# A helical minibinder against an L,D-transpeptidase domain

Let's begin with an aspartate. It sits in a loop just ahead of a proline, and in our starting design it meets both an aromatic ring and lysine side chains from the binder. It belongs to our target, a bacterial L,D-TPase catalytic domain-containing protein. Every structure and outcome here is computed, and none has been tested at the bench.

Here is the target: MDVIVEPTAQGWQVRLPDGRAFACAVGRGGVGTKRGEGDGMTPVGRWPVRRVLYRPDRIAPPSTSLPISAIDPTDGWCDDPNDPAHYNRPVTKPYPGSHEDMWRDDPLYDLLVILGFNDDPPVAGAGSAIFLHVARPGLAPTEGCVALPREALHIVISALTPASRLDIRPAPSHP

And here is the starting binder, 66 residues long: MKKLTKEEYEEMREKLIKKIKMIIEHRIEFKKMGILTKELKEKITRKLIQTIKDLIELIKRYKKQN

Folding the sequences together gives this model.
């Protein structure tokens, strides 16, 4: 059964197959069809869950049946449309192209899930780095990721399996 | 394909050597912190091997063009 990202009267939530639901943050640009880098949009779709990453200096390895990897200071994530060979894939820093740092000072990437958005194969420039990660205080909007409070994220991750999909549903139309 | 000048080659070579050193330094630091698991050691080793391969390929490319 899918894990559902869906709108409610109170905002967005992640709902597990067993009915448990947790408030979440989505992209500042809303939820819809992603147009490219920097649009702040969380992509509608049913995405694979690939791998859990975590900060080994900050948390113990989380409980998961997904593949798991520790983040290290040389981890980057390529978002450079001019490097299609590495676009939306891990890179080792220093890396000359445009990229995110995965070893952050803030707690957002203390724990995260890599989603299979635009990764099989990536289309350069069509959007990158869509994860399920730790939320900012107050569920502040993301740049396109789905974010949960830390405790909720641990619960969701423990329920995910390699067969799981994250089904990000569209925002409601105005009636 | 553009030929590399000697200056370009030497700069690229130096950057790759520095990258190798940095990867090794991070591995040492993680070991000191007691968090260098088998999985993390293997991950860092793969990064090191790939960077060494990149360096070897740069050297071969430059020698072949000259």
């Amino acid at each position: 059964m899918d894990v559902i990202v869906e709108p409610t009267a109170q905002g967005w939530q992640v709902r597990l197959p067993d009915g448990r639901a947790f408030a979440c943050a989505v992209g500042r640009g809303g939820v819809g069809t992603k147009r490219g880098e920097g649009d702040g949009m969380t992509p509608v779709g049913r995405w694979p869950v690939r791998r859990v990453l975590y900060r080994p200096d900050r948390i113990a390895p989380p409980s998961t049946s997904l593949p798991i990897s520790a983040i290290d200071p040389t981890d980057g994530w390529c978002d450079d449309p001019n490097d299609p060979a590495h676009y939306n894939r891990p890179v080792t820093k220093p890396y000359p192209g445009s990229h995110e740092d995965m070893w952050r000072d803030d707690p957002l990437y203390d724990l995260l899930v890599i989603l299979g958005f635009n990764d099989d194969p990536p289309v350069a420039g069509a959007g990158s780095a869509i994860f399920l990660h730790v939320a900012r205080p107050g569920l502040a909007p993301t740049e396109g990721c789905v974010a949960l409070p830390r405790e909720a994220l641990h619960i969701v991750i423990s329920a995910l399996t390699p067969a799981s999909r994250l089904d990000i549903r569209p925002a409601p139309s105005h009636p | 394909m553009k030929k590399l000048t000697k200056e370009e080659y030497e700069e690229m070579r130096e950057k790759l050597i520095k990258k190798i050193k940095m990867i090794i330094e991070h591995r040492i630091e993680f070991k000191k912190m007691g968090i260098l698991t088998k999985e993390l050691k293997e991950k860092i080793t793969r990064k090191l091997i790939q960077t060494i391969k990149d360096l070897i390929e740069l050297i071969k490319r430059y020698k072949k063009q000259n």

That aspartate is D72. From the binder's helix 2, K43 and K47 form salt bridges with it and with nearby D75. Helix 1 lays K19, M22, H26 and F30 across a surface running from the target's P94 past P73 to W103. Between the helices, the binder's I35 rests on the target's P56 and D57. We compare each mutant with the incumbent, the best design up to that point.

## The connecting loop and the surface around D72

We start with I35Y, in the binder's loop, and predicted affinity is far lower. Isoleucine fits against the target's P56 and D57, whereas the tyrosine mutant cannot be placed on the target with confidence. A long aromatic side chain may be too much for this spot, so I35 stays.

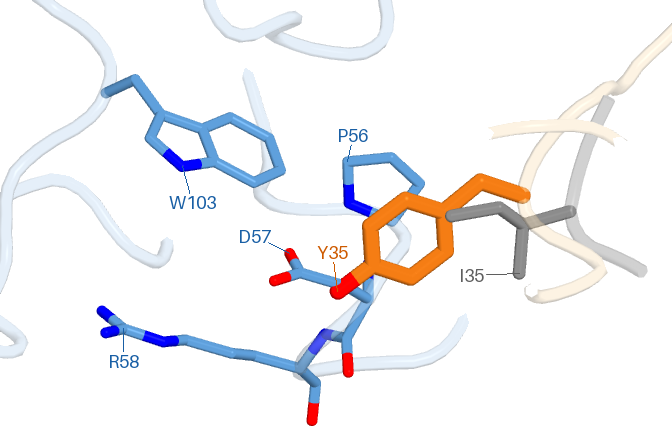
I35Y laid onto the incumbent's pose, with the old side chain in gray, the new one in orange, and target residues P56, D57, R58 and W103 in blue. These views use one predicted model apiece and draw its polar contacts as dashes; the text counts only contacts that most of the models share.

With H26F, on helix 1, computed binding is essentially unchanged. Phenylalanine keeps the histidine's contacts with the target's P73 and T74 and adds D72, while the binder's M22 loses touch with P94. One ring seems to serve about as well as the other, and we keep the incumbent.

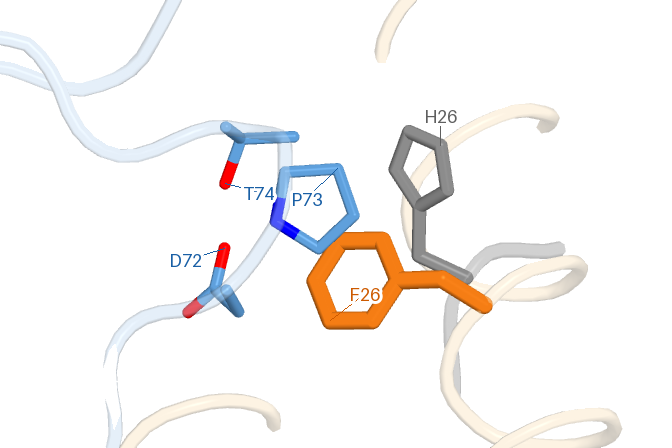
H26F beside target residues D72, P73 and T74.

Next is I23V+K43E, and computed binding goes down sharply. The binder's I23 only grazes the target's T92, but K43 pairs with D72 and D75 and hydrogen-bonds to the backbone of A70. The mutant has no reliable pose. Putting a carboxylate among aspartates is the likely problem, though this pair cannot separate the two edits.

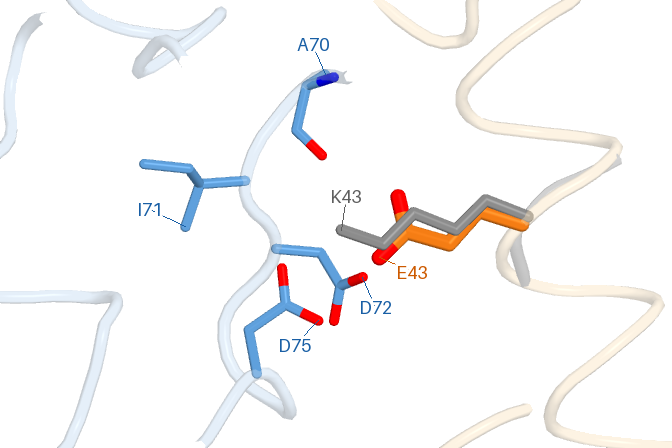
K43E laid onto the incumbent's pose, near target residues A70, I71, D72 and D75.

F30L+I35L also gives far lower predicted affinity. In the incumbent, F30 on helix 1 covers the target's D72, P73 and W103, and I35 covers P56 and D57. With leucine at both positions, no convincing complex forms. Both replacements are hydrophobic, which suggests that shape matters at one position at least.

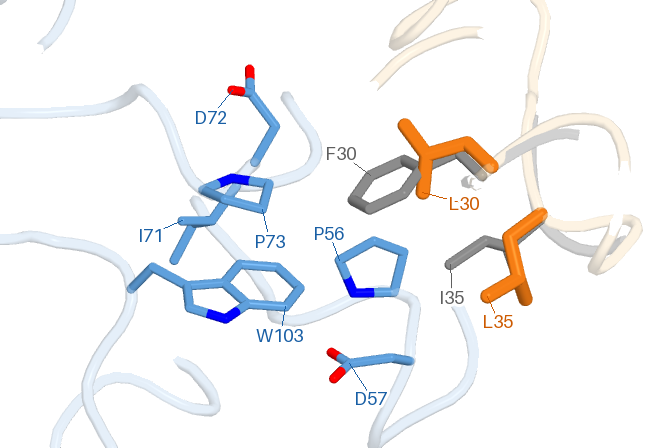
F30L+I35L on the incumbent's pose, with target residues P56, D57, D72, P73 and W103.

## The faces of the two helices

Now take K19R+H26L, both on helix 1: predicted affinity is far higher. Like the lysine, R19 lies against the target's T92 and P94 and hydrogen-bonds to the T92 backbone. It also reaches K93 and bonds to the backbone of P94. L26 keeps the target's P73 and T74 and adds D72. Nearby, the binder's K18 now meets P94, and its M22 meets T74.

Arginine's broad guanidinium group suits backbone carbonyls, and leucine suits a proline ring, but we cannot divide the credit. Both edits enter the new incumbent.

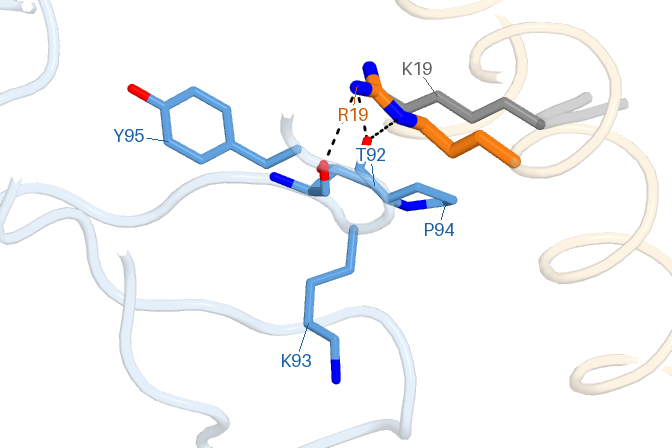
K19R alongside target residues T92, K93, P94 and Y95.

Computed binding goes up again with I44L, on helix 2. Isoleucine makes no lasting contact with the target, while leucine rests against D72. The binder's L26 gives up D72, and its E39 regains S69 and a hydrogen bond to the A70 backbone. Moving the branch one carbon outward plausibly helps the side chain reach the target. We carry L44 forward.

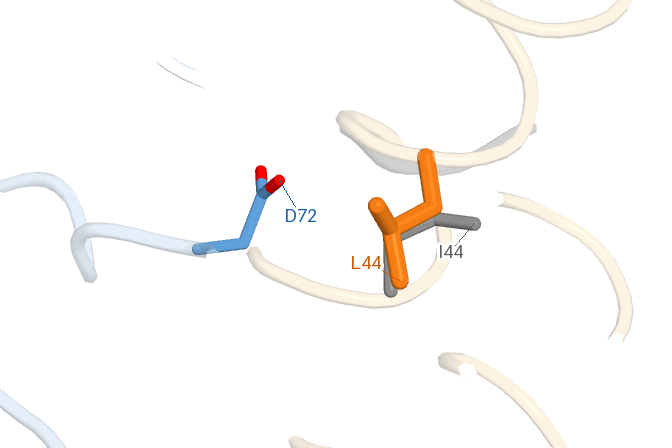
I44L next to target residue D72.

For E39D+L40A, also on helix 2, predicted affinity is lower. The shorter D39 keeps the hydrogen bond to the target's A70 backbone and trades contact with S69 for a hydrogen bond to Y54. L40 sits firmly on A70, which alanine hardly reaches. Elsewhere, the binder's F30 gains P56 and its M22 loses P94. The lost leucine packing may outweigh the gains, but either edit could be responsible, and neither is kept.

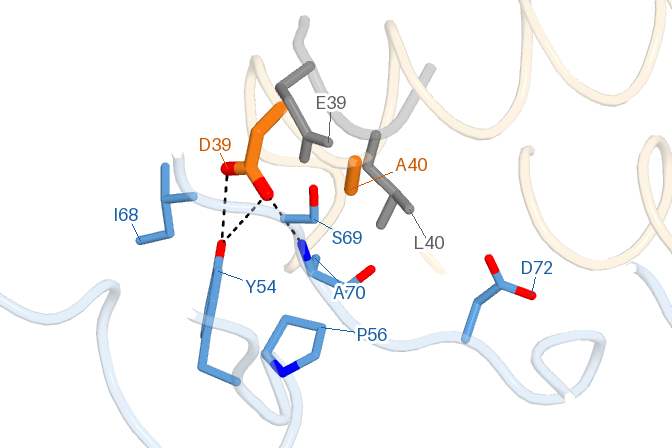
E39D+L40A among target residues Y54, P56, S69 and A70.

## Helix 1 over P73 and T74

F30N sends computed binding far down. Phenylalanine offers a broad nonpolar face to the target's D72, P73 and W103, and with a small polar amide there, the binder finds no dependable position. Neither replacement we have seen for F30 has a ring, so I infer that the proline and tryptophan favor an aromatic partner.

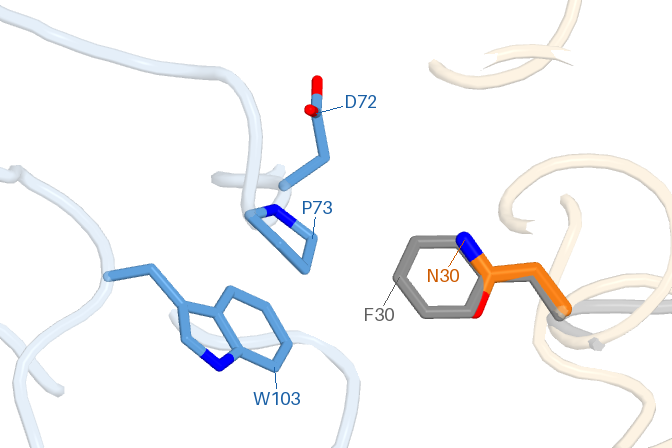
F30N laid onto the incumbent's pose, facing target residues D72, P73 and W103.

With I23S, predicted affinity is much lower. The binder's I23 only brushes the target's T74, yet the serine mutant has no trustworthy pose. Direct contacts don't explain a loss this large. Perhaps isoleucine supports the packing between the binder's own helices, which a small polar residue would do poorly.

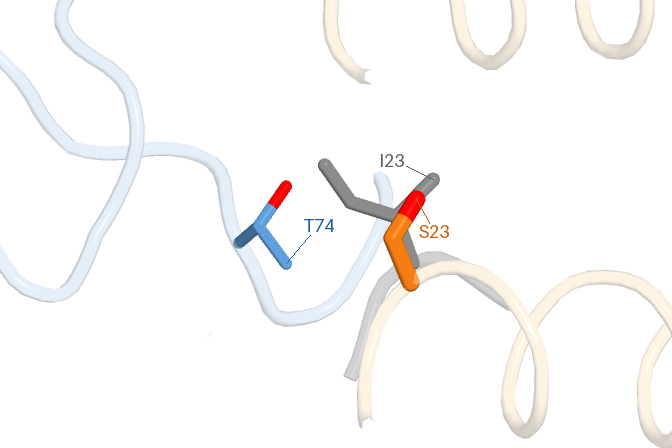
I23S on the incumbent's pose, near target residue T74.

One position back, M22K lowers predicted affinity greatly. Methionine spans the target's T74 and P94, while the lysine mutant's placement is uncertain. Both side chains are long and flexible, but lysine ends in a charge that is probably costly to bury against threonine and proline. The incumbent stands.

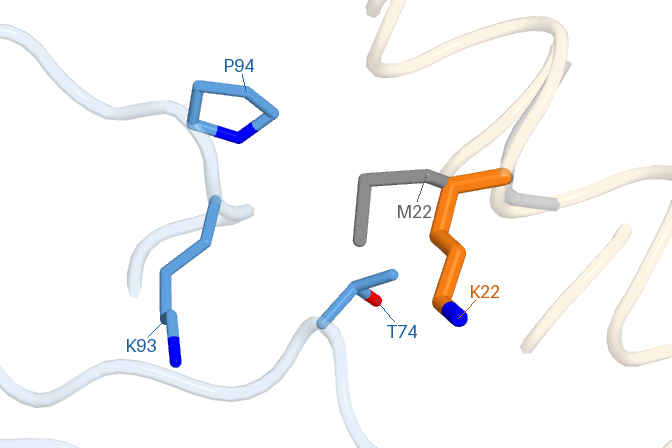
M22K laid onto the incumbent's pose, with target residues T74, K93 and P94.

## The P94 loop and its neighbors

The mutant R19K+L44H has far lower predicted affinity. K19 retains all of arginine's contacts with the target's T92, K93 and P94, so those backbone hydrogen bonds do not require arginine. H44 replaces leucine's packing on D72 with a hydrogen bond. Meanwhile, the binder's K18 leaves P94 and its L26 returns to D72.

The contacts alone don't account for the drop. Burying a polar histidine may cost more than its hydrogen bond repays, though losing arginine could matter too. We keep R19 and L44.

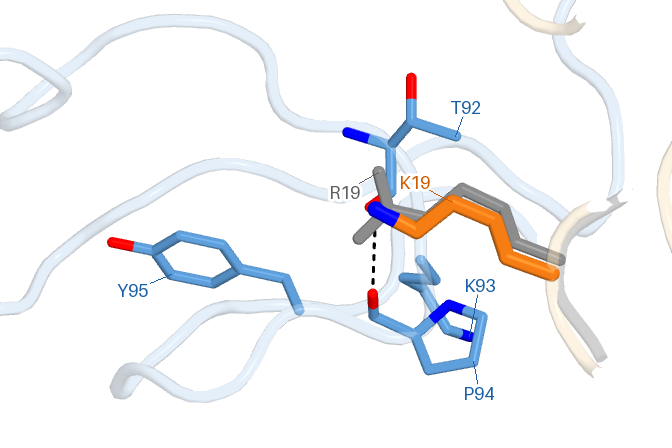
R19K beside target residues T92, K93, P94 and Y95.

With K15I, on helix 1, computed binding goes up. Lysine scarcely meets the target's P94, whereas isoleucine settles against both P94 and P96. The binder's M22 also shifts from P94 to P73. Proline rings present nonpolar surface, and a compact hydrocarbon side chain probably covers it better than a charged one. I15 joins the incumbent.

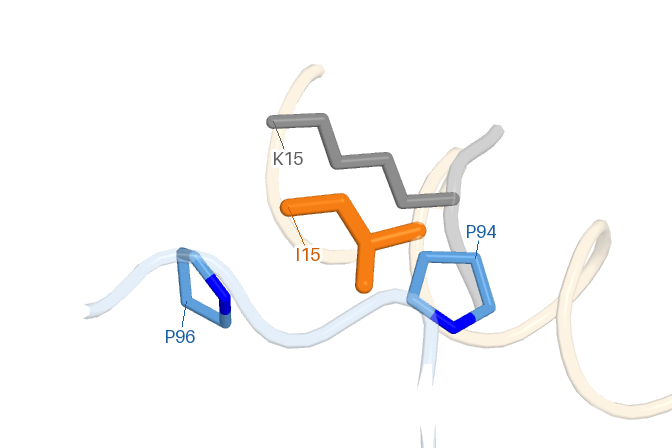
K15I next to target residues P94 and P96.

Then comes I15F+L26F, and computed binding goes down a long way. F15 keeps the target's P94 and P96 and adds Y95, while F26 keeps P73 and adds T74. The binder's M22 swings from P73 back to P94. So touching more of the target does not guarantee a better prediction. The rings may be too bulky for helix 1 to sit well, but we cannot say which matters more.

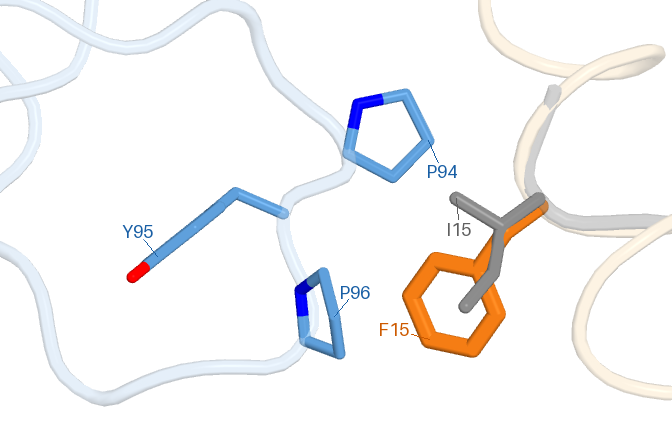
I15F with target residues P94, Y95 and P96.

Predicted affinity is lower for M22Y. Tyrosine lies against the target's P73 and T74 just as methionine does, so the contacts offer no explanation. Taken with M22K, the result suggests that this position prefers a side chain that is both uncharged and flexible. Methionine stays.

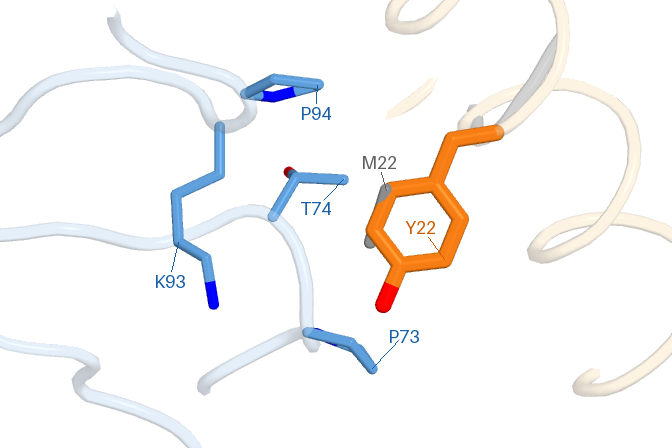
M22Y among target residues P73, T74, K93 and P94.

## The aspartate pair and the edges of the interface

I35T+K43A makes predicted affinity far lower. In the binder's loop, threonine lets go of the target's P56 and D57. On helix 2, alanine loses the salt bridges to D72 and D75 and the hydrogen bond to A70, leaving only a glancing touch on D72.

The changes spread: the binder's L40 picks up P56 and D72, while its I15, F30 and K47 lose P94, D72 and T92, respectively. Each edit removes contacts, so both probably contribute.

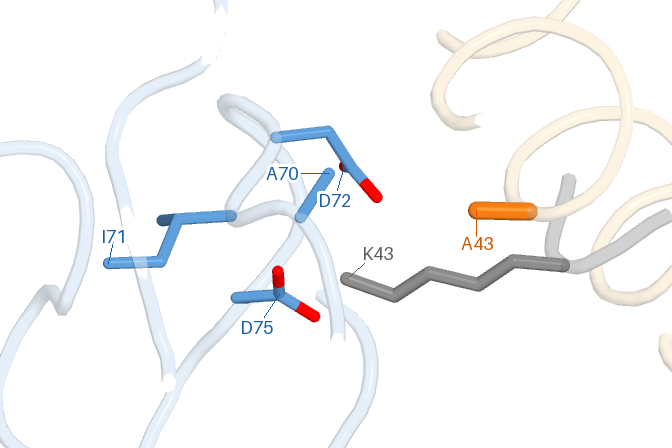
K43A facing target residues A70, I71, D72 and D75.

For K18E, on helix 1, computed binding holds about level. Lysine only skims the target's P94, and glutamate sits more fully against it. Neither forms a salt bridge with the target, which may be why reversing the charge matters so little. The incumbent keeps K18.

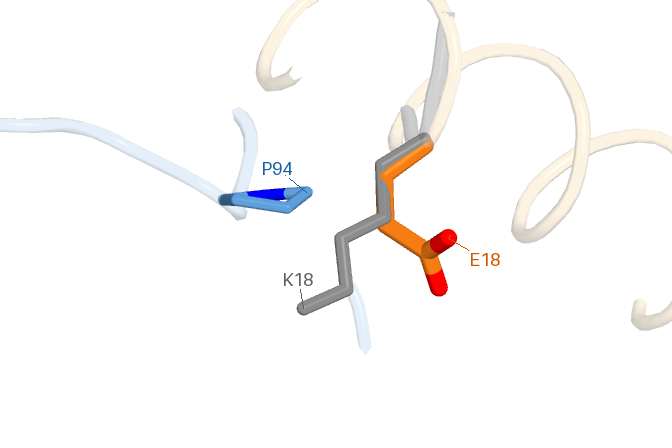
K18E beside target residue P94.

Computed binding goes down steeply with R19E+I35V. Of arginine's contacts along the target's T92, K93 and P94, glutamate keeps only the packing on P94, and its carboxylate cannot donate hydrogen bonds to backbone carbonyls. The smaller V35 holds P56 but loses D57, which the binder's M33 now touches. The binder's I15 also loses P96, and its M22 loses P73. Both ends of the interface seem to loosen, so neither edit can be singled out.

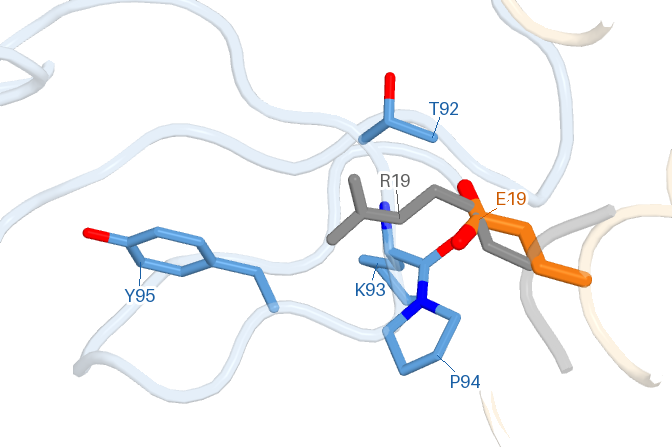
R19E alongside target residues T92, K93, P94 and Y95.

With E25K, on helix 1, predicted affinity is far lower. Neither side chain makes sustained contact with the target, and the only contact lost is between the binder's K47 and the target's T92. That hardly explains the size of the effect. The edit might upset the charge balance within an already lysine-rich helix, but that is conjecture. E25 stays.

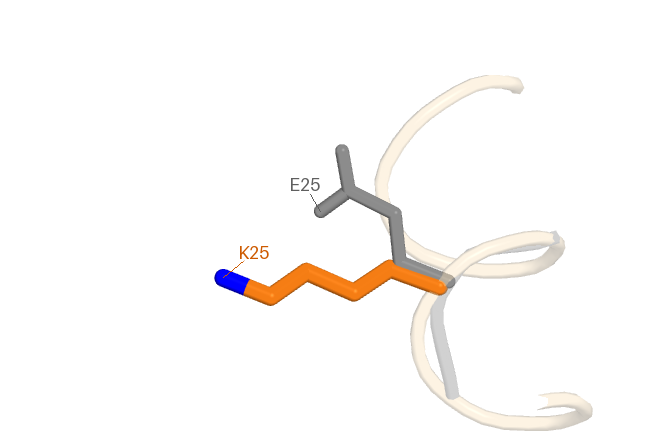
E25K, with no target residue close enough to be drawn.

## What this target wants

The best design of the series carries K15I+K19R+H26L+I44L. Its predicted affinity is far higher than that of the starting design, and its interface is modelled with confidence.

Here is its sequence: MKKLTKEEYEEMREILIKRIKMIIELRIEFKKMGILTKELKEKLTRKLIQTIKDLIELIKRYKKQN

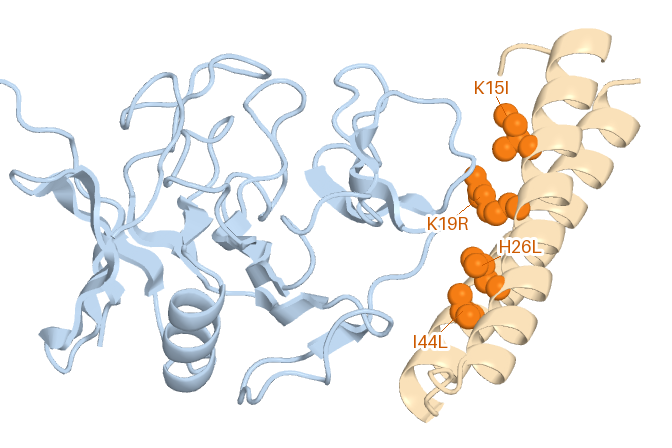
The whole final complex, with the target in pale blue, the binder in pale orange, and the side chains changed by K15I+K19R+H26L+I44L as orange spheres.

So we return to our aspartate. The predictions favor positive charge facing the target's D72 and D75, supplied by the binder's K43 and K47, with leucines at 40 and 44 packing alongside. Along helix 1, they favor nonpolar cover for the target's prolines: isoleucine at 15 for P94 and P96, flexible methionine at 22 and leucine at 26 for P73, and phenylalanine at 30 for P73 and W103. They also favor a hydrogen-bond donor at 19, here arginine, for the backbone of T92 and P94, and isoleucine at 35 against P56 and D57. The support for R19, L26, L40 and K43 comes from paired edits, so hold it more loosely.

The same predictions argue against an acid at binder position 19 or 43, lysine or tyrosine at 22, a small polar residue at 30, and added aromatic bulk at 35 or at 15 and 26 together. And they favor keeping the binder's I23 and E25, which have little or no contact with the target and yet matter greatly to computed binding.